Student: How does an antibody grip a site made mostly of loops, where nonpolar side chains alternate with backbone groups that need hydrogen-bond partners? The target is a RidA family protein from the Terrabacteria group.

Target sequence: MAKKVIMVPTALPGVPYSPAIKAGDYIFVSGQVGHVDSQGNKLEGVEAQTKQVLDNMKRVLEAAGASMDDVVKATVFLVKAEDFSKMNEVYKTYFTRDLPARSTVIVAALARPEIVVEIEGIAYRS

Starting antibody Fv: VH: EVQLVQSGAEVKKPGESLKISCKGSGYDFTNDYIGWVRQMPGKGLEWMGDIYPEEDFIYYSEKFKVQVTISADKSISTAYLQWSSLKASDTAMYYCARVQFRKTSAYDYWGQGTLVTVSS VL: DIVMTQTPLSLSVTPGQPASISCRSSQSLYYEYDEIKAHWYLQKPGQSPQLLIYENSNRFEGVPDRFSGSGSGTDFTLKISRVEAEDVGVYYCMQRFRQTVTFGQGTKVEIK

Predicted starting complex, target first:
């Protein structure tokens, strides 16, 4: 099966990763971060960042012709265990039926100290 | 070999329309950006906008957003810059340039430029 | 709005001597995980701009190794270890943020 890069209007040229890759019926979405909004304003706290992360994921999936309902696996990376319930309250507003399988892990750090949550996903659409 | 070839110099009067072109060759035109850059006589470089032809994503400088239209025709690997009504202040050299999306956010190859002269 | 300020705006150099051009961004910017990087162009007299350095420090193909770039945050530098007659022209720095491109005002380099 050939792989295809999924492009979005917000992607910056020259970064060493794609927004997503479609390989057959699967769509692999790069880990999304949310410490800045679309205007470049800083977002602080897990609730605001989770919303931005999932809005970014939704945009990437829509560019691929898919939706959040097509997500079959999500992996959530958090820096603080106490953020789990706050992340969940936002997360559940984006996944309302046939919920994806999920891993949630607490990591020592994410790629920038201001990032408190990162989420990657795999979607399936035949 | 990557090349960007622009249409020839233009001499116009205020109020006239104009469409200039930039033809890319030696690469996959649709999967890289083409940007347009203005250089007024004796002045520096000014970004006008970019187009990503595969998805028809178009980004304008706020200064030029309502002044020009950027477009592309993928079937002939050509990007366009277009005015509906030229002004004398549009007299400048206009360059197109490519961004190789997978490699860098820089313009790597530039067209030879199109001199546009608008005078009464 | 992001402003890229170059210093100096004009530079006269004895052949064989080094030259250094600075570019300062009005603010430090990030795309996801990385700081936004700067790029450098040379426009020789009567010619189109040509890429010299991309992503702060990478020389573009065919660019002599006497050209080097460095920088981080808001401060970026282009260096020419030994200026040659063919290096005459106007040098521009550039950044891209949120698809918006900003050029510095240019630095004219001449041989004295």
């Amino acid at each position: 099966m050939a792989k295809k890069v999924i492009m979005v209007p917000t992607a910056l040229p020259g970064v060493p990763y794609s927004p997503a890759i479609k390989a057959g019926d699967y769509i692999f979405v790069s880990g999304q971060v949310g410490h800045v909004d679309s205007q470049g304003n800083k977002l602080e706290g897990v609730e605001a960042q989770t919303k931005q992360v999932l809005d970014n994921m939704k945009r990437v999936l829509e560019a691929a012709g898919a939706s959040m309902d097509d997500v079959v696996k999500a992996t959530v990376f958090l820096v603080k265990a106490e953020d789990f319930s706050k992340m969940n309250e936002v997360y559940k507003t984006y996944f309302t039926r046939d919920l994806p399988a999920r891993s949630t892990v607490i990591v020592a750090a994410l790629a920038r100290p201001e990032i408190v949550v990162e989420i990657e996903g795999i979607a399936y659409r035949s | 070999e990557v090349q960007l070839v622009q249409s020839g110099a233009e001499v116009k009067k205020p109020g006239e329309s104009l469409k200039i072109s930039c033809k890319g060759s030696g690469y996959d035109f649709t999967n890289d950006y083409i940007g347009w850059v203005r250089q007024m006589p004796g002045k520096g470089l000014e970004w006008m906008g970019d187009i990503y032809p595969e998805e028809d994503f178009i980004y304008y400088s706020e200064k030029f957003k309502v002044q020009v239209t950027i477009s592309a025709d993928k079937s002939i690997s050509t990007a366009y810059l277009q005015w509906s009504s030229l002004k004398a202040s549009d007299t400048a050299m206009y360059y197109c340039a490519r961004v190789q999306f997978r490699k860098t956010s820089a313009y790597d190859y530039w067209g030879q430029g199109t001199l546009v002269t608008v005078s009464s | 709005d992001i402003v890229m300020t170059q210093t100096p705006l004009s530079l006269s150099v004895t052949p064989g001597q080094p030259a250094s051009i600075s570019c300062r961004s009005s603010q430090s910017l990030y795309y996801e995980y990385d700081e936004i990087k700067a790029h450098w162009y040379l426009q020789k007299p009567g010619q189109s701009p040509q890429l010299l350095i991309y992503e702060n420090s990478n020389r573009f193909e065919g660019v002599p190794d006497r050209f080097s770039g460095s920088g981080s945050g808001t401060d970026f530098t282009l260096k020419i270890s030994r200026v040659e007659a063919e290096d005459v022209g106007v040098y521009y720095c550039m950044q891209r943020f949120r698809q918006t491109v900003t050029f510095g005002q240019g630095t004219k380099v001449e041989i004295k």

Tutor: Every structure here is computed, and every verdict on binding is a prediction rather than a measurement. H: and L: mark the binder's heavy and light chains, each numbered sequentially, while target residues have no prefix.

Student: What happens to predicted affinity with L:R96->L, in CDR-L3?

Tutor: It holds steady, so the start remains the best design so far. Arginine lies against target L12 and P13, while leucine keeps only P13. Elsewhere, L:Y31 gains a hydrogen bond to the T10 backbone and L:R98 loses one to the D37 backbone, changes that may offset each other.

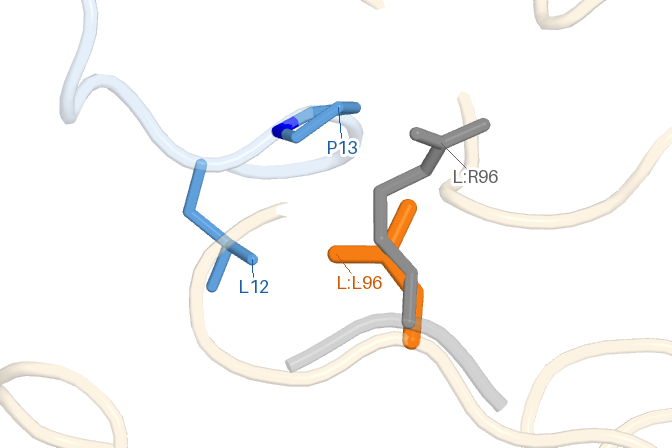
L:R96->L beside target L12 and P13, with the old side chain gray, the new one orange and target residues blue. Only one of the repeated predictions is pictured each time, with dashes for its possible hydrogen bonds; the discussion ignores those that don't recur across predictions.

Student: True or false: H:T104->S, in CDR-H3, changes predicted binding very little.

Tutor: False; predicted binding improves, and the edit is carried forward. Serine keeps the hydroxyl and drops a methyl group. Both residues only graze P13 and G14, so the contacts don't explain the gain.

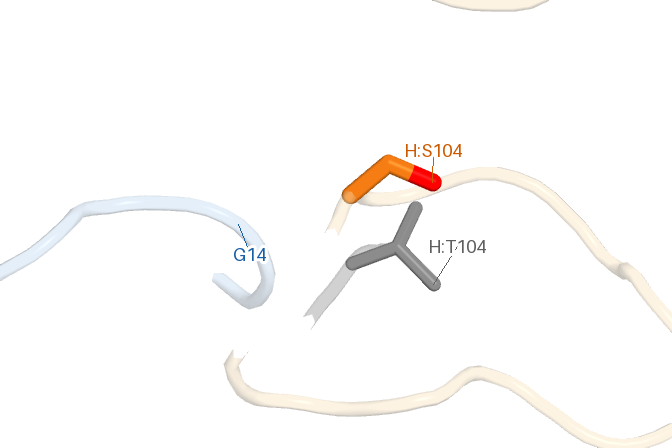
H:T104->S beside target G14.

Student: Tighter or looser binding after L:E32->Q, in CDR-L1?

Tutor: Neither, by the prediction, so glutamate stays. The neutral amide keeps the V33 contact and the backbone hydrogen bond to H35, but no longer touches or bonds to Y17. L:D34 forms a hydrogen bond to Y17 instead, which may compensate.

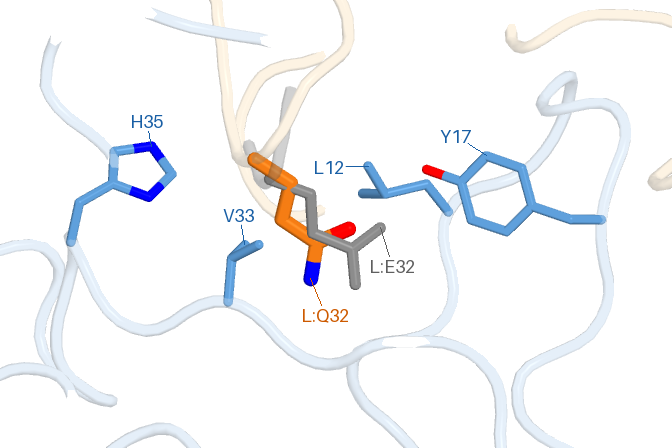
L:E32->Q among target L12, Y17, V33 and H35.

Student: Does H:F57->L, in CDR-H2, make a better binder than the best design so far?

Tutor: No, it's predicted to be a far poorer one, and is dropped. The phenyl ring lies across M7, V8 and P9, whereas leucine barely reaches M7. H:Y59 also loses its hydrogen bond to the P9 backbone. New contacts elsewhere, including a salt bridge from H:E55 to K4, apparently cannot replace that broad, flat surface.

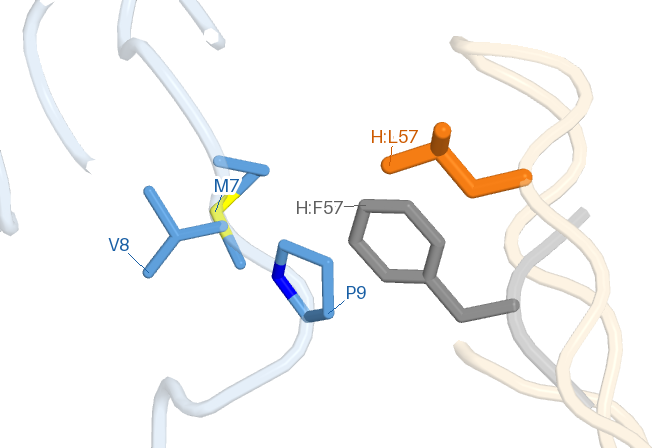
H:F57->L beside target M7, V8 and P9.

Student: Would I regret ordering H:F101->R, in CDR-H3?

Tutor: No, predicted binding improves, and this becomes the best design so far. Arginine gives up the ring's contacts with L12 and P13, but keeps M7 and the backbone-to-backbone hydrogen bond with G14. Its long aliphatic stem plausibly suits methionine, though the contacts leave the improvement unexplained.

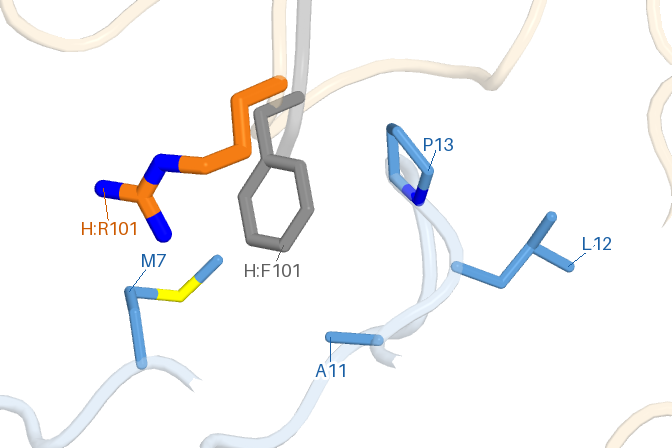
H:F101->R near target M7, A11, L12 and P13.

Student: How does predicted affinity respond to H:Q100->N, next door?

Tutor: It stays level, and the edit isn't kept. The amide side chain shortens by one carbon, and neither version makes lasting contact with the target. H:R101 picks up P13 and L:Y31 bonds to the L12 backbone, without evident benefit.

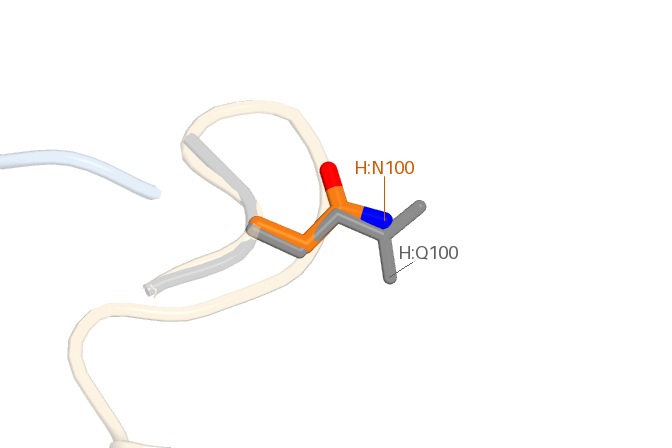
H:Q100->N, with no target residue close enough to be drawn.

Student: True or false: H:Y59->T, in CDR-H2, makes little difference.

Tutor: False; predicted binding deteriorates sharply, so tyrosine stays. It rests on P9 and hydrogen-bonds to that residue's backbone. Threonine also has a hydroxyl but seems too short to reach, and makes no stable contact. H:F57 loses M7 and V8 as well, suggesting that the two rings support each other.

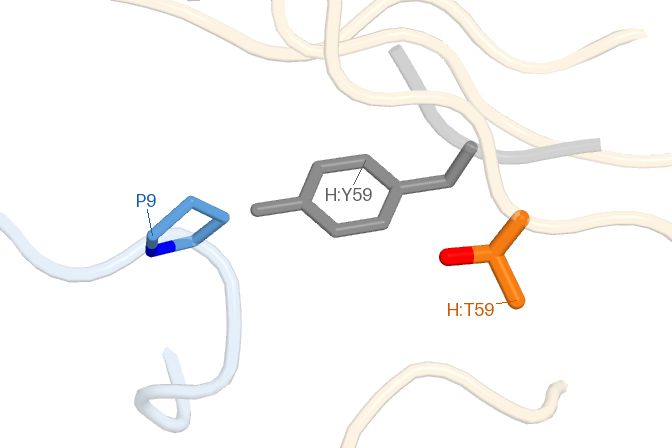
H:Y59->T beside target P9.

Student: Tighter or looser after H:F57->L, now that H:R101 is present?

Tutor: Far looser in the prediction, and again it is dropped. Leucine holds none of the ring's contacts with M7, V8 and P9. H:Y59 again loses its bond to P9, and H:R101 comes off M7. Being hydrophobic appears insufficient here in either background.

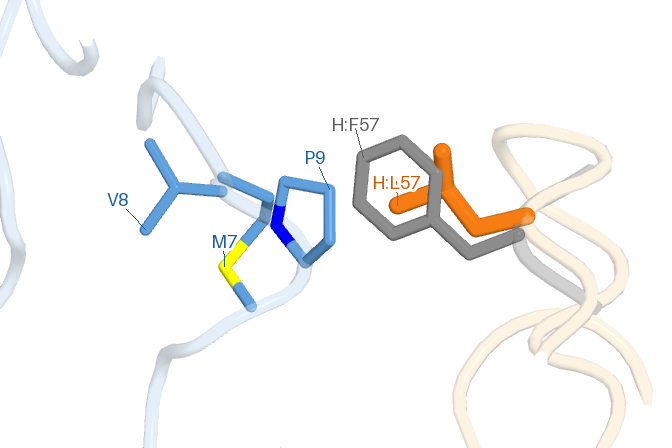
H:F57->L with target M7, V8 and P9.

Student: Is a design combining H:S104->D, H:S105->D, L:E32->Y and L:F97->V a better binder?

Tutor: No, it's predicted to be far poorer, and none of the edits is kept. Beforehand, H:S104 skims P13 and G14, H:S105 touches P13, L:E32 engages Y17, V33 and H35, and L:F97 covers G40. Afterwards the binder cannot be placed reliably, so its contacts are unknown. Two carboxylates near nonpolar P13 could be costly, but no single edit can be blamed.

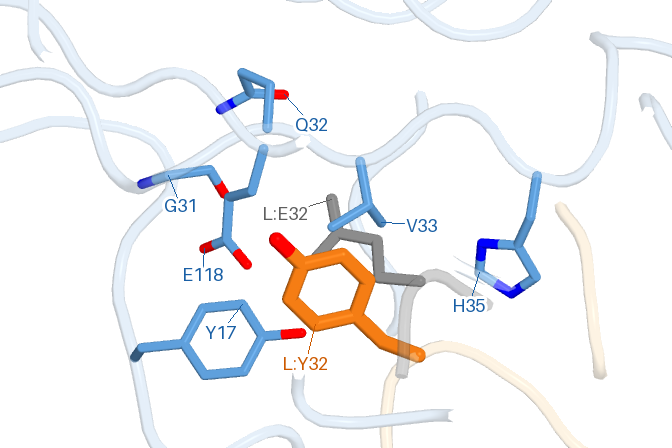
L:E32->Y, laid onto the earlier design's pose, among target Y17, G31, Q32, V33, H35 and E118.

Student: Would I regret ordering L:E32->I?

Tutor: Not really; expected binding is about the same, and the best design so far stands. Isoleucine keeps V33 but loses the hydrogen bonds to Y17 and H35. L:D34 again bonds to Y17, and L:Y31 to the L12 backbone, so the charge at this position looks dispensable.

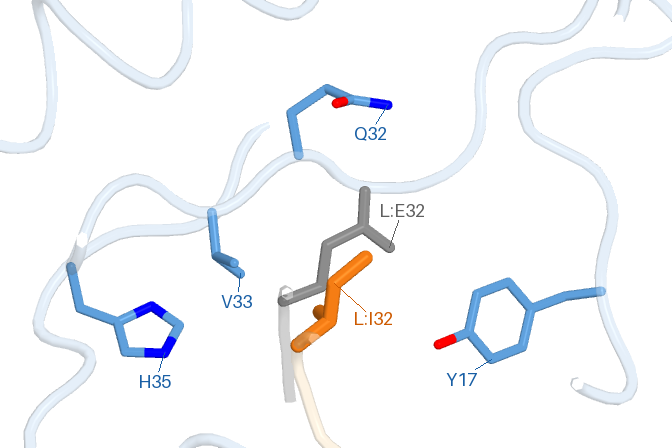
L:E32->I among target Y17, Q32, V33 and H35.

Student: Describe the change in predicted affinity from L:R98->Q, in CDR-L3.

Tutor: It holds steady, and the edit is set aside. Arginine's hydrogen bond to the S38 backbone goes, and glutamine merely brushes the loop from D37 to G40. That bond may be worth little, or a new one from L:Y31 to the L12 backbone may balance it.

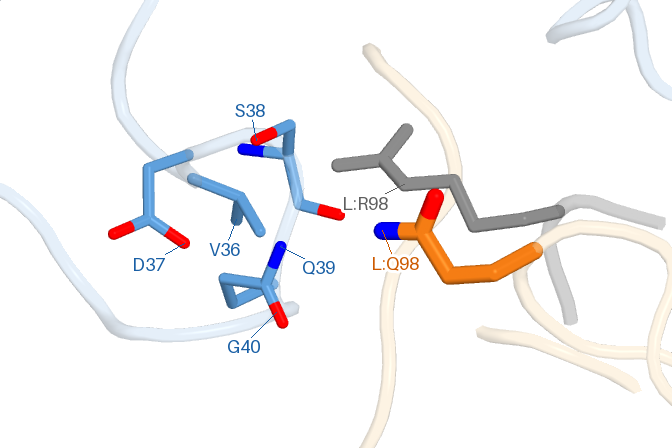
L:R98->Q along the target loop from V36 to G40.

Student: True or false: L:Y33->E, in CDR-L1, leaves binding much as it is.

Tutor: False; modelled binding worsens, so tyrosine is retained. It nestles among Y17, V33, A111, I115 and E118, hydrogen-bonding to E118 and the G31 backbone. Glutamate keeps only the packing with A111 and puts a negative charge near E118. Lost packing and repulsion probably both contribute.

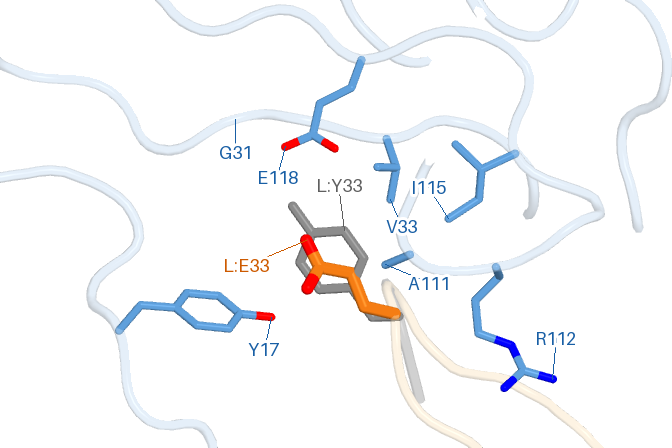
L:Y33->E among target Y17, G31, V33, A111, R112, I115 and E118.

Student: Tighter or looser after L:F97->T, in CDR-L3?

Tutor: Looser, as computed, and the edit is discarded. Phenylalanine lies against G40, where the absence of a side chain lets a ring approach the backbone. Small, polar threonine loses that contact and only grazes L12, which likely accounts for the decline.

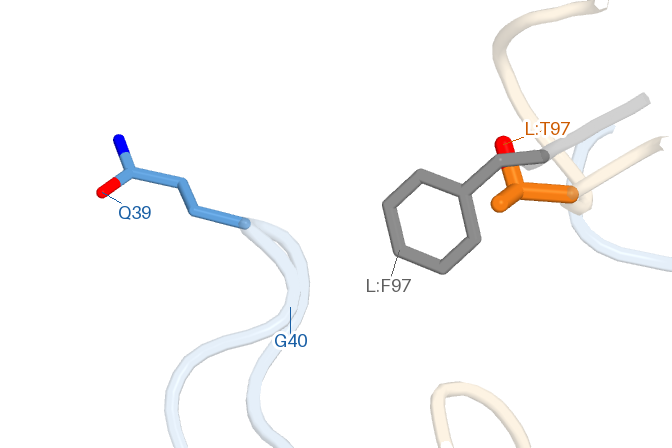
L:F97->T beside target Q39 and G40.

Student: Is the L:R96->Y version a better binder than the best design so far?

Tutor: No, they're predicted to be on par, and arginine stays. In this background arginine touches P13, and tyrosine adds L12. Since leucine is tolerated too, this position seems content with quite different side chains that reach P13.

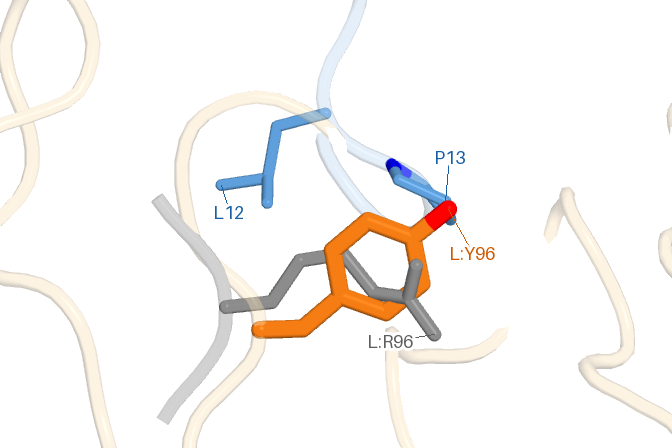
L:R96->Y beside target L12 and P13.

Student: Would I regret ordering H:N31->D, H:Q100->N, H:S104->T and L:R98->L together?

Tutor: No, predicted binding improves, and all four are carried forward. L:L98 trades arginine's hydrogen bond to the S38 backbone for packing against Q39. H:D31, in CDR-H1, and H:N100 make no lasting target contact, like their predecessors, and the restored H:T104 skims P13 and G14 as serine does. Elsewhere, H:R101 gains P13, and L:Y30 gains H35 and K42. The added packing may help, but the credit belongs to the set.

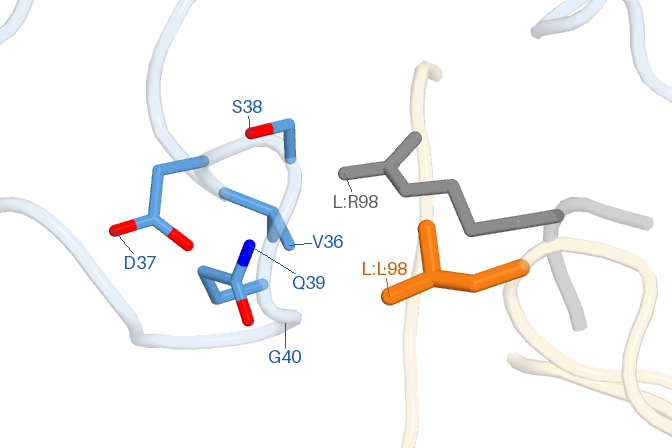
L:R98->L along the target loop from V36 to G40.

Student: What does L:E32->F do to predicted affinity?

Tutor: It falls, so glutamate remains. Phenylalanine keeps V33 and the backbone bond to H35, while L:D34 takes over the hydrogen bond to Y17. That handover also occurs with glutamine and isoleucine, at no evident cost. A likelier cause is the ring's bulk disturbing L:Y30, which loses its packing with H35, V36 and K42, though it gains a backbone bond to H35.

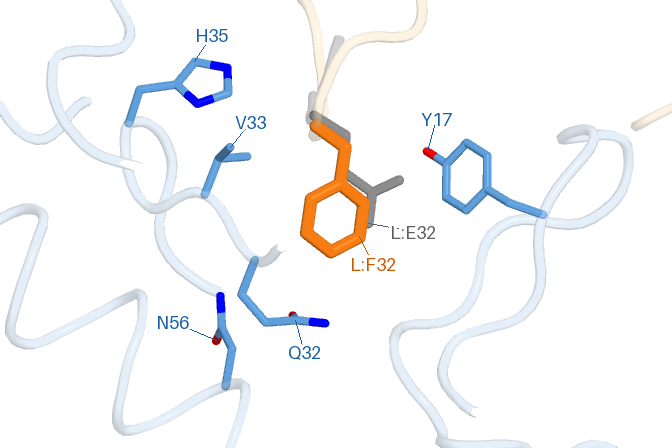
L:E32->F among target Y17, Q32, V33, H35 and N56.

Student: True or false: H:R101->N changes binding very little.

Tutor: False; predicted binding becomes far weaker, and the edit is rejected. Asparagine keeps P13 and the backbone bond with G14, even adding another hydrogen bond there, but loses M7. L:Y30 also comes away from H35, V36 and K42. Phenylalanine and arginine both reach M7, so asparagine is probably too short.

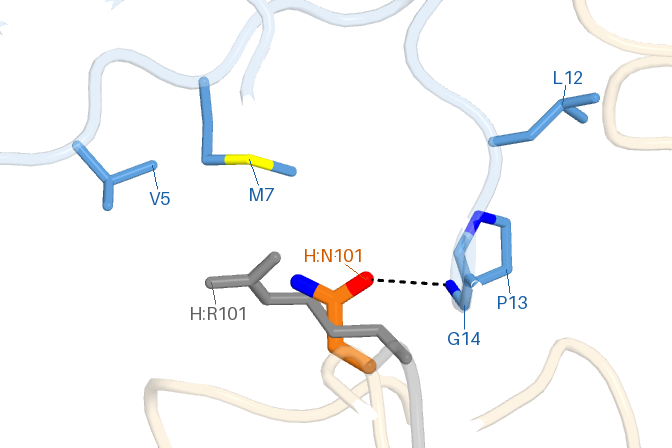
H:R101->N near target V5, M7, L12, P13 and G14.

Student: Which design comes out best overall?

Tutor: The one that differs from the start by H:N31->D, H:Q100->N, H:F101->R and L:R98->L, with H:T104 back as it began. It is predicted to bind far better than the start, and its interface is modelled with confidence.

Its sequence: VH: EVQLVQSGAEVKKPGESLKISCKGSGYDFTDDYIGWVRQMPGKGLEWMGDIYPEEDFIYYSEKFKVQVTISADKSISTAYLQWSSLKASDTAMYYCARVNRRKTSAYDYWGQGTLVTVSS VL: DIVMTQTPLSLSVTPGQPASISCRSSQSLYYEYDEIKAHWYLQKPGQSPQLLIYENSNRFEGVPDRFSGSGSGTDFTLKISRVEAEDVGVYYCMQRFLQTVTFGQGTKVEIK

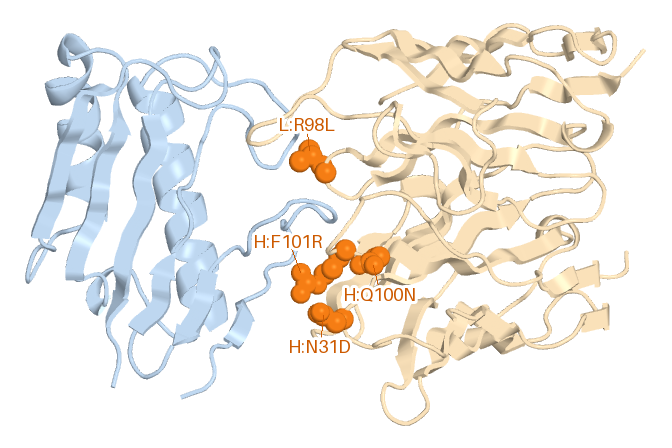
The whole final complex, with the target pale blue, the binder pale orange and side chains that differ from the start as orange spheres.

Student: So what does this target want from a binder?

Tutor: The predictions favor broad side chains laid against its loops, backed by hydrogen bonds to the backbone. Along the stretch from M7 to G14, that means an aromatic ring at H:F57, a ring with a far-reaching hydroxyl at H:Y59, and a side chain long enough to meet M7 at H:R101. On the light chain, they favor L:Y33, which packs among nonpolar residues while bonding to E118, and the ring of L:F97 over G40.

There is more freedom at L:R96, where leucine and tyrosine pass, and at light-chain position 98, where glutamine matches arginine and leucine appears in the best design. L:E32 tolerates glutamine or isoleucine. The predictions argue against a bulky ring there, a carboxylate facing E118, a short replacement for H:R101, and trading the rings of H:F57, H:Y59, L:Y33 or L:F97 for smaller side chains.